# Side-chain changes in a minibinder against a type-4 uracil-DNA glycosylase

The target was a type-4 uracil-DNA glycosylase from a Gemmatimonadota bacterium, and the starting design was a helical minibinder of 72 residues. All structures and binding outcomes here were computed, and none was measured in an experiment.

Target sequence: MVESGRTAASSERSSGPAGAPAAASAPSPAARVVAPWEGDPARADSLGGLHDLYAACERCALGKTRKNFVFGVGAADARVMFVGEAPGRDEDLQGEPFVGAAGQLLNKILAAIEFAREDVYIANILKCRPPGNRDPRPEEIASCEPILRRQIELIRPVVLCTLGAFAARTMLGVTSGISRLRGRVHDYRGIPLVATYHPAALLRNPAWKRPTWEDVQLLRREYDARVGGAGGSS

Starting design: MLESLIAHLERKYGGNVYLMREARRLLAVKEYVEKDPDFQELVKRIVNGEYTSEEIEEFLYQFYEKYKKKLQ

A model of the two together, with the target as the first chain:
């Protein structure tokens, strides 16, 4: 049953059961005006609406140092999502994930497993660049991850691929390194997830290209099994 | 060498608990890794900033795995 909605009071305050008359309790804390990005990502009903709510996001300190909010790119109805760590310099300047050298390698990987970049969805755990490309901090991840969770809920991909240990650890809730997580199928809220190396690491470490190729072939097989067998459902 | 590497990593990546765990684990095999020419070269490249934290973590894991059978 709807507890509250826009029709209830023209108010955006979260609702609970209608309270007893004023004589029943001490005054509730006064509602305050909040920025759109301070609210719950779950209230957005579309990917575009979610983007609009967070376009000026300052949920964590990175919002004050980024040049552009890097929301994600691709089809709102993508059947596969790729999730990396955080924007780098080129991504921060352009406002799009994976557009630097690592992004160009990702495009070649996508083509090799017969995905077009425009047909998938590409995002990061963090939407804002850490200064100097430093590692994400736990509080930044905690503040930003709910936006990704809502992206996944809205896009409803049939398979996920994490790129690098930070993304894999965050989504799976584990402490293991990437070499122990890659090469097999994990579960993220009912969605098959394959973890692999971050493309930036492949640029410096050619020996990791073969394991990555094995991982994306595994991803493609999981994709094919779900879309090939999904003739009657989403 | 190893203690200096750990101090360097702590200054640059101290909030990365996974990287620091791998770095400190190498103390158990210090006498072996410090004599390994590939490890010596790795340390130079790390100090020069050539790798990401994820790459460093994986490399340090690999050196620990290489020598862990010698643990006493």
């Amino acid at each position: 049953m709807v507890e509250s909605g826009r029709t209830a009071a023209s108010s955006e305050r979260s609702s609970g059961p209608a309270g007893a008359p004023a004589a029943a309790s001490a005054p509730s804390p006064a509602a305050r005006v909040v920025a759109p990005w301070e609210g719950d990502p779950a209230r957005a009903d579309s990917l575009g609406g979610l983007h609009d709510l967070y376009a000026a996001c300052e949920r964590c300190a990175l919002g004050k140092t980024r040049k552009n909010f890097v929301f994600g790119v691709g089809a709102a109805d993508a059947r596969v999502m790729f999730v990396g760590e955080a924007p780098g310099r080129d991504e921060d300047l352009q406002g799009e994930p994976f557009v630097g050298a690592a992004g160009q390698l990702l495009n070649k990987i996508l083509a090799a497993i017969e995905f077009a970049r425009e047909d998938v969805y590409i995002a990061n755990i963090l939407k804002c660049r850490p200064p100097g490309n430093r590692d994400p901090r736990p509080e930044e991840i905690a503040s930003c991850e709910p936006i990704l969770r809502r992206q996944i809920e809205l896009i409803r991909p049939v398979v996920l691929c994490t790129l690098g240990a930070f993304a894999a650890r965050t989504m799976l809730g584990v402490t293991s390194g990437i070499s122990r997580l890659r090469g097999r199928v994990h579960d993220y809220r009912g969605i098959p997830l394959v973890a692999t190396y971050h493309p930036a690491a492949l640029l410096r470490n050619p020996a990791w290209k073969r394991p990555t190729w094995e991982d994306v072939q595994l991803l493609r097989r999981e994709y094919d099994a779900r879309v090939g067998g999904a003739g009657g459902s989403s | 060498m190893l203690e200096s590497l750990i101090a360097h990593l702590e200054r640059k990546y101290g909030g990365n608990v996974y990287l620091m765990r791998e770095a400190r684990r190498l103390l158990a095999v210090k006498e072996y890794v410090e004599k390994d020419p590939d490890f010596q070269e790795l340390v130079k490249r790390i100090v020069n900033g050539e790798y990401t934290s994820e790459e460093i973590e994986e490399f340090l894991y690999q050196f620990y795995e290489k020598y862990k059978k010698k643990l006493q």

The binder sat on the target mainly through helix 4. Its Glu54 lay against the target's Gly164 and Ala165, while Glu55 and Glu57 formed salt bridges with the target's Arg204 and Arg169. Binder Glu58 and Phe59 rested on target Trp208, and binder Asn16 and Ser53 hydrogen-bonded to target Asp135. Tyr18 in helix 2 and Tyr51 in a loop added further packing.

Each step altered the working design, meaning the best one so far. Residues numbered up to 72 below are the binder's, and all higher numbers are the target's.

## Around the target's arginines and Ser179

Step 1 combined Tyr51Arg and Glu58Arg. Tyr51 had rested against target Arg204, and Glu58 had hydrogen-bonded to Ser179 while touching Trp208. The variant was a much poorer predicted binder, with no reliable pose. Extra positive charge may have been unwelcome on a surface bearing several arginines, but the two changes could not be judged separately.

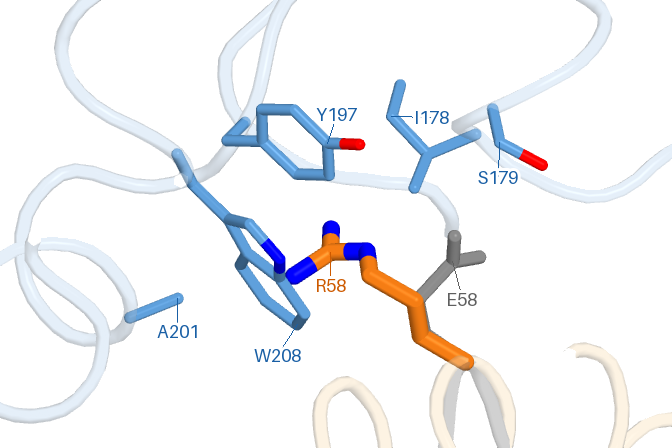
Glu58Arg, laid onto the earlier design's pose, is shown near target Ser179, Tyr197 and Trp208, with the old side chain gray, the new one orange and target residues blue. These views use one predicted model apiece and draw its polar contacts as dashes; the text follows the consensus of the predictions, so the two can differ.

Step 2 made Tyr18Arg, replacing a ring that lay against target Arg169 and Thr175. This gave a poorer predicted binder, which could not be placed with confidence. An aromatic ring can pack along an arginine, whereas a second arginine would probably repel it.

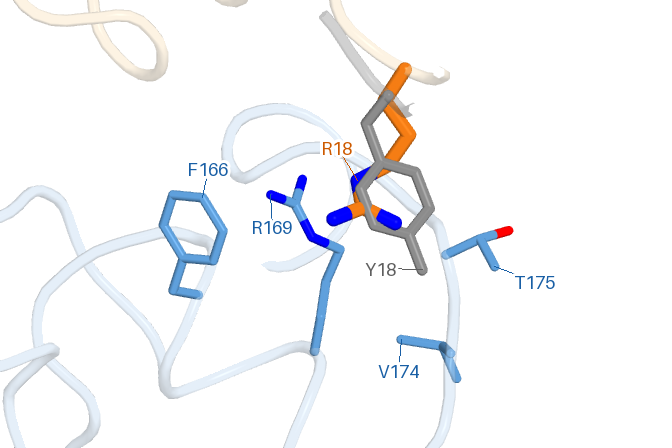
Tyr18Arg is shown with target Phe166, Arg169 and Thr175.

In step 3, Glu58Asp shortened the acid that met target Ser179 and Trp208. The result was a poorer predicted binder. Asp58 kept both contacts, but binder Arg25 now sat near target Arg180. The shorter reach may have strained the fit, though the contacts gave no clear explanation.

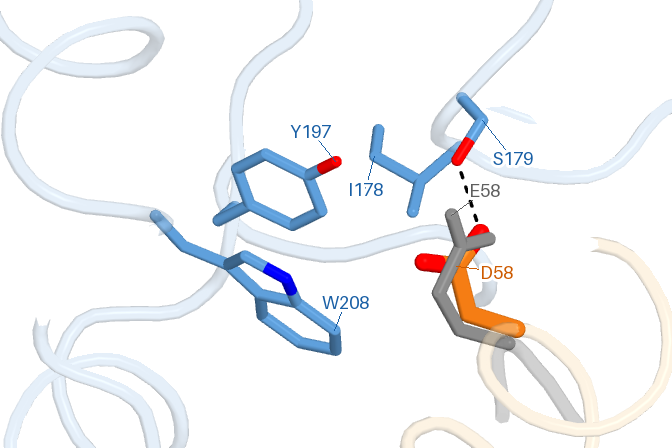
Glu58Asp is shown with target Ile178, Ser179 and Trp208.

Step 4 paired Glu55Ser with Glu57Asp. Glu55 had touched target Ala201, formed a salt bridge with Arg204 and hydrogen-bonded to Asn205, while Glu57 had paired with Arg169. The pair made a poorer predicted binder, and its pose was uncertain. Serine cannot form a salt bridge and aspartate has less reach than glutamate, so either could have contributed.

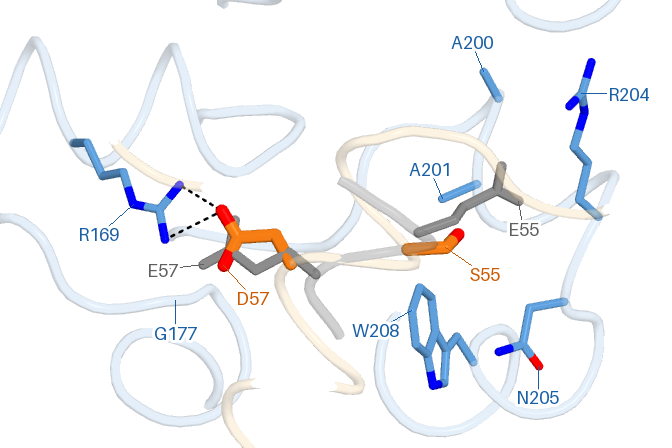
Glu55Ser and Glu57Asp are shown with target Arg169, Arg204 and Asn205.

Step 5 made Glu57Asp alone, shortening the partner of target Arg169. It too was a poorer predicted binder. The salt bridge survived and Asn16 gained packing against Asp135, but Glu54 lost its packing on Ala165 and Phe59 no longer touched Asn205. Holding the bridge with a shorter side chain may have pulled helix 4 out of its best position.

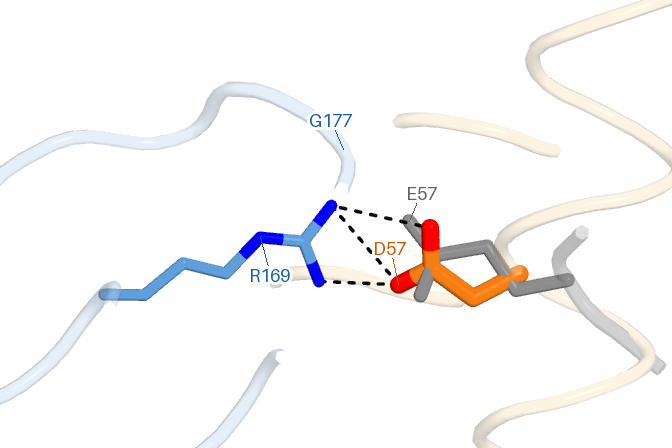
Glu57Asp is shown with target Arg169 and Gly177.

Step 6 put Glu57Met at the same salt bridge. A much poorer predicted binder resulted, with no dependable pose. Methionine offers length without charge, and aspartate had offered charge without length, suggesting that target Arg169 was best served by both. With none of these changes kept, the starting sequence remained the working design.

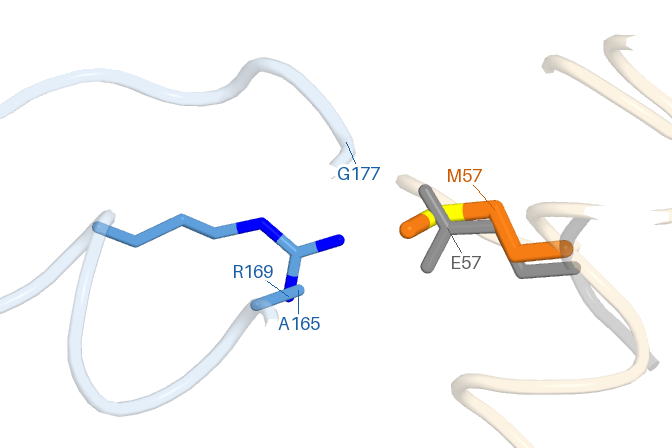
Glu57Met is shown with target Ala165, Arg169 and Gly177.

## Helix 1 and the face toward Trp208

Step 7 introduced Glu3Lys and His8Asp in helix 1, where neither original residue touched the target consistently. The variant was a better predicted binder and became the working design. The new residues also stayed clear of the target, and the only added contact brought binder Arg25 near the like-charged Arg180. These contacts did not explain the gain.

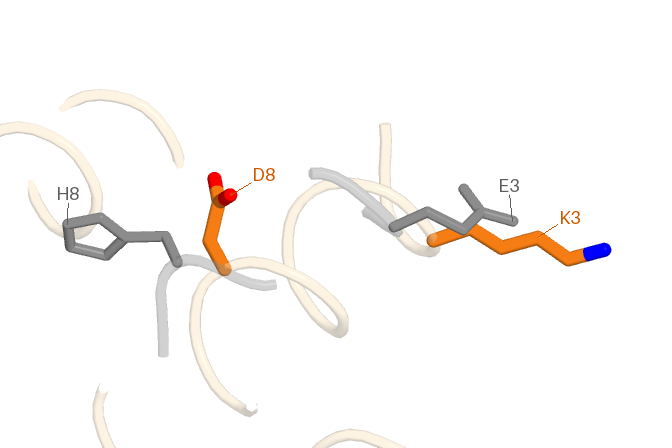
Glu3Lys and His8Asp are shown, with no target residue close enough to draw.

Step 8 made Phe59Leu, where the ring had lain against target Asn205 and Trp208. This produced a better predicted binder and was carried forward. Leu59 touched only Trp208, while its neighbor Glu58 gained packing against Ile178. A smaller hydrophobic side chain may have let the helix settle closer while still covering the tryptophan.

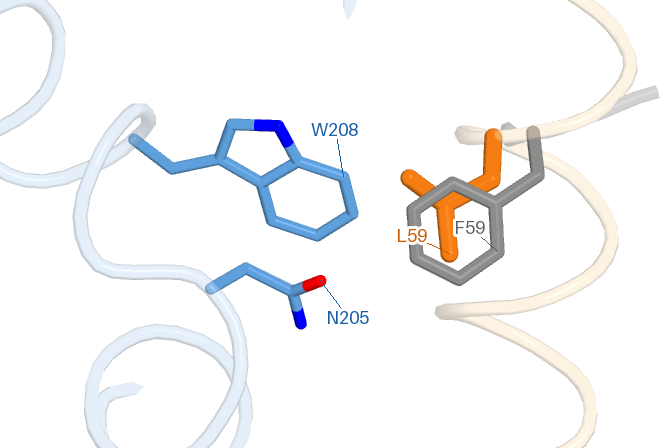
Phe59Leu is shown with target Asn205 and Trp208.

Step 9 combined Leu60Phe and Phe63Tyr, at two helix 4 positions without lasting target contact. The outcome was a better predicted binder, and both changes were kept. Neither new ring made steady contact, but Gln62 gained a hydrogen bond to target Trp208. One or both changes may have adjusted how the helix packed within the binder.

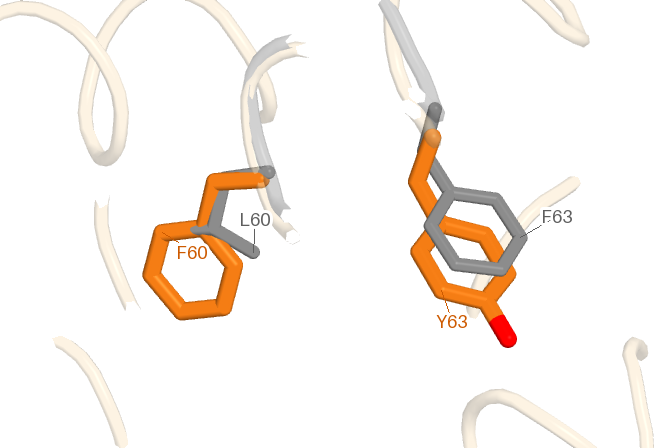
Leu60Phe and Phe63Tyr are shown, with no target residue near enough to appear.

## Along helix 4 and the nearby loops

Step 10 made Glu55Tyr and Gln62Met. Glu55 had touched target Ala201 and paired with Arg204, while Gln62 had packed against and hydrogen-bonded to Trp208. The variant was a much poorer predicted binder and was dropped.

The pose shifted, with Tyr55 lying against Asn205 and Trp208 and Met62 making no steady contact. Glu50 and Tyr51 lost their hold on Arg204, and Glu58 traded a hydrogen bond to Tyr197 for one to the Ile178 backbone. Removing two polar anchors probably outweighed the new packing, though their separate shares were unknown.

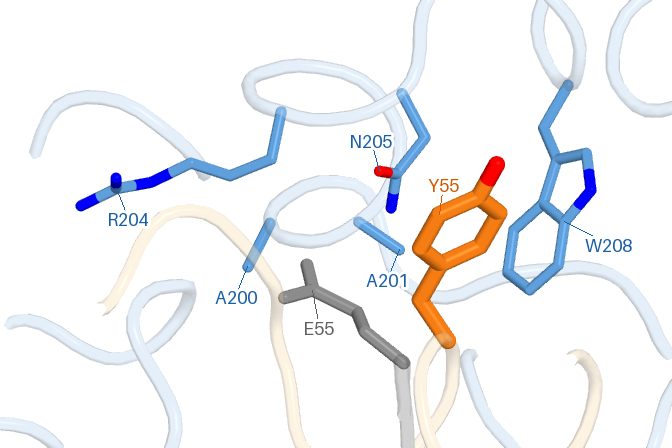
Glu55Tyr is shown with target Arg204, Asn205 and Trp208.

Step 11 made Glu54Tyr. The glutamate had packed against target Gly164 and Ala165 and hydrogen-bonded to the Ala165 backbone, close to the like-charged Glu85. Tyrosine gave a poorer predicted binder and was not kept. Its ring lay against Asp135 and Phe166 instead, and Glu58 gained a bond to the Ser179 backbone. Glutamate's fit against Ala165 was apparently worth more than relief from the nearby negative charge.

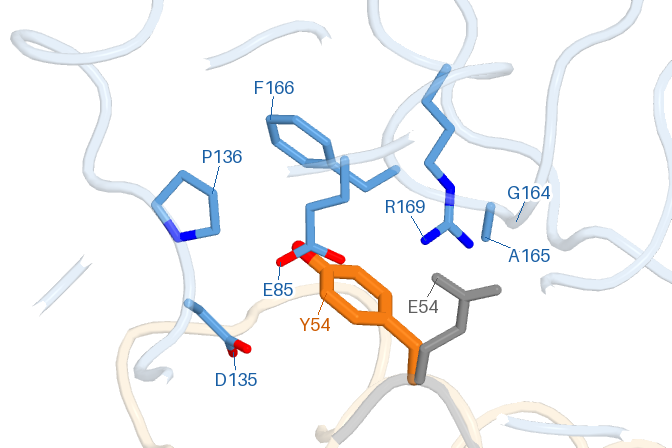
Glu54Tyr is shown with target Glu85, Asp135, Ala165 and Phe166.

Step 12 joined Asn16Tyr with Leu59Gly. Asn16 had hydrogen-bonded to target Asp135, and Leu59 had covered Trp208. This was a much poorer predicted binder and was set aside. Tyr16 touched Phe166 and hydrogen-bonded to Arg169, while Gly59 only grazed Trp208, which Glu55 now touched. Glycine removes hydrophobic surface and tends to destabilize helices, but the loss of the Asp135 bond may also have mattered.

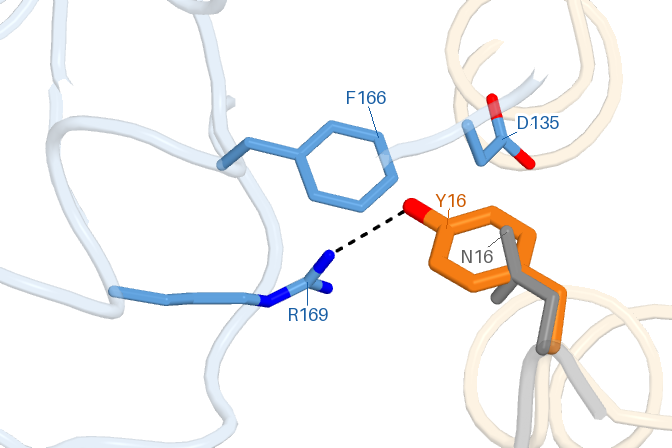
Asn16Tyr is shown with target Asp135, Phe166 and Arg169.

In step 13, Glu55Asp shortened the acid that packed against target Ala201 and Arg204 and formed a salt bridge with the latter. It proved a better predicted binder and became the working design. Asp55 kept the bridge without the packing. Glu58 gained a hydrogen bond to the Ser179 backbone, while the Glu50 backbone lost one to Arg204. Charge seemed to be what counted here, and a compact acid may have left helix 4 more room to settle.

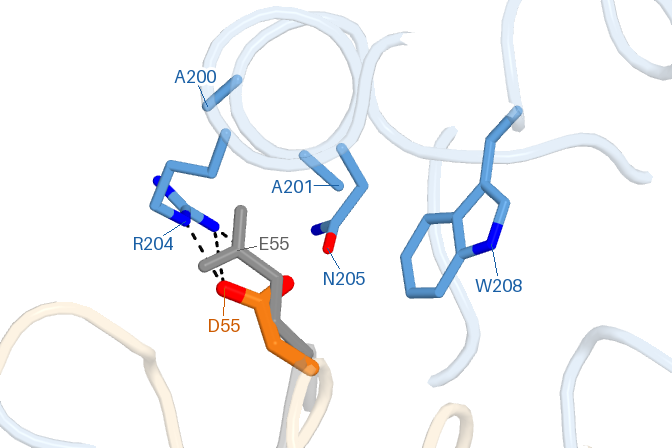
Glu55Asp is shown with target Ala201, Arg204 and Asn205.

Step 14 made Gln62Tyr. By then the glutamine hydrogen-bonded to target Ser179, Tyr197 and Trp208 and also packed against the tryptophan. The change yielded a poorer predicted binder and was discarded. Tyr62 held no steady contact, probably because a rigid ring could not replace a flexible amide that both donates and accepts hydrogen bonds.

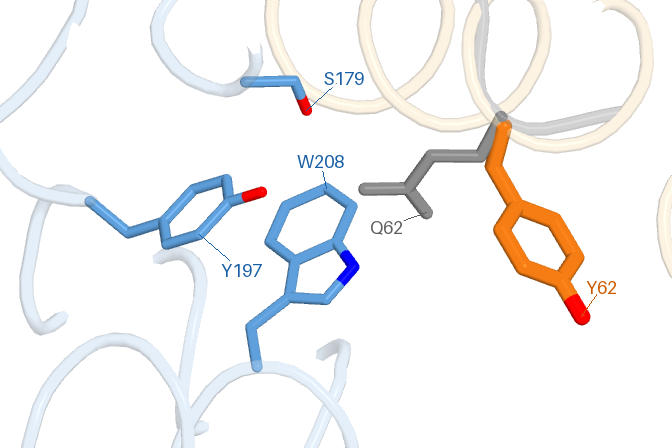
Gln62Tyr is shown with target Ser179, Tyr197 and Trp208.

Step 15 combined Tyr51Asp and Glu57Asp. Tyr51 now only brushed target Arg204 and Asn205, while Glu57 still paired with Arg169. The combination was a much poorer predicted binder and was not adopted. Asp51 scarcely reached Arg204, Asp57 kept its bridge, and Asp55 gained packing against Ala201. Glu57Asp alone had been unfavorable in step 5 and probably contributed, but these modest contact differences did not account for the size of the drop.

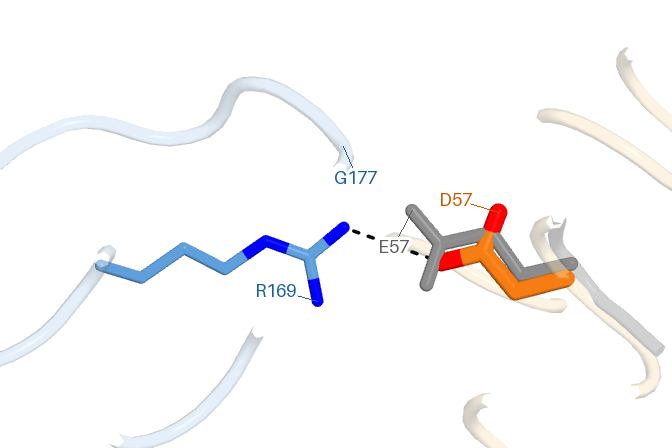
Glu57Asp is shown beside target Arg169 and Gly177.

Step 16 made Glu58His and Gln62Ile. Glu58 had packed against target Gly177, Ile178 and Trp208, hydrogen-bonding to Ser179 and to the backbone of Ile178 and Ser179. Gln62 had bonded to Ser179, Tyr197 and Trp208. The variant was a poorer predicted binder and was not kept.

His58 packed into the same region but hydrogen-bonded only to Tyr197, and Ile62 merely touched Trp208. Tyr61 lost contact with Arg180, while Glu54 gained a bond to the Phe166 backbone. Packing probably could not make up for the hydrogen bonds lost across the two positions.

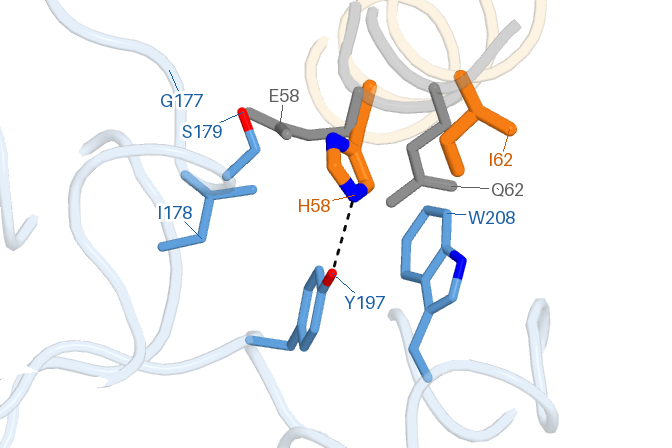
Glu58His and Gln62Ile are shown with target Ile178, Ser179, Tyr197 and Trp208.

## The final design

The best design overall came from step 13 and carried Glu3Lys, His8Asp, Glu55Asp, Phe59Leu, Leu60Phe and Phe63Tyr. It was a much better predicted binder than the start, with a confidently modelled interface.

Final design: MLKSLIADLERKYGGNVYLMREARRLLAVKEYVEKDPDFQELVKRIVNGEYTSEDIEELFYQYYEKYKKKLQ

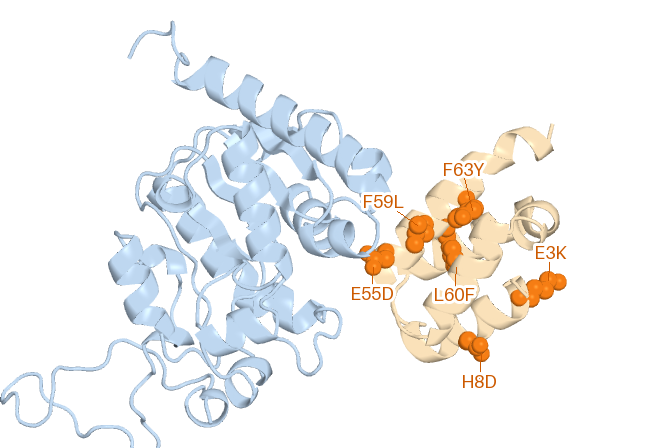
The whole final complex is shown with the target pale blue, the binder pale orange and the side chains that differ from the start as orange spheres.

## What this target wants from a binder

The predictions favored a helix 4 with acids of the right reach: aspartate at binder position 55 for target Arg204, and glutamate at 57 for Arg169. They also favored Glu54 against the Ala165 backbone, and Glu58 and Gln62 hydrogen-bonding around Ile178, Ser179, Tyr197 and Trp208. At position 59, leucine suited Trp208 better than phenylalanine did.

Tyrosine was preferred to arginine at position 18, beside target Arg169 and Thr175. Binder Ser53 with Asp135, Glu22 with Arg180, and Tyr61 with Ser179 and Arg180 also supported the final modelled interface, although these positions were never varied. Paired changes away from the contact surface helped too, for less certain reasons.

The predictions argued against adding arginine near the target's arginines, shortening Glu57 or Glu58, removing the charge at 57, and putting tyrosine at 54 or 62. Variants that removed the acid at 55, replaced Tyr51 or put glycine at 59 also fared poorly, but each carried a second change, so those cautions were less firm.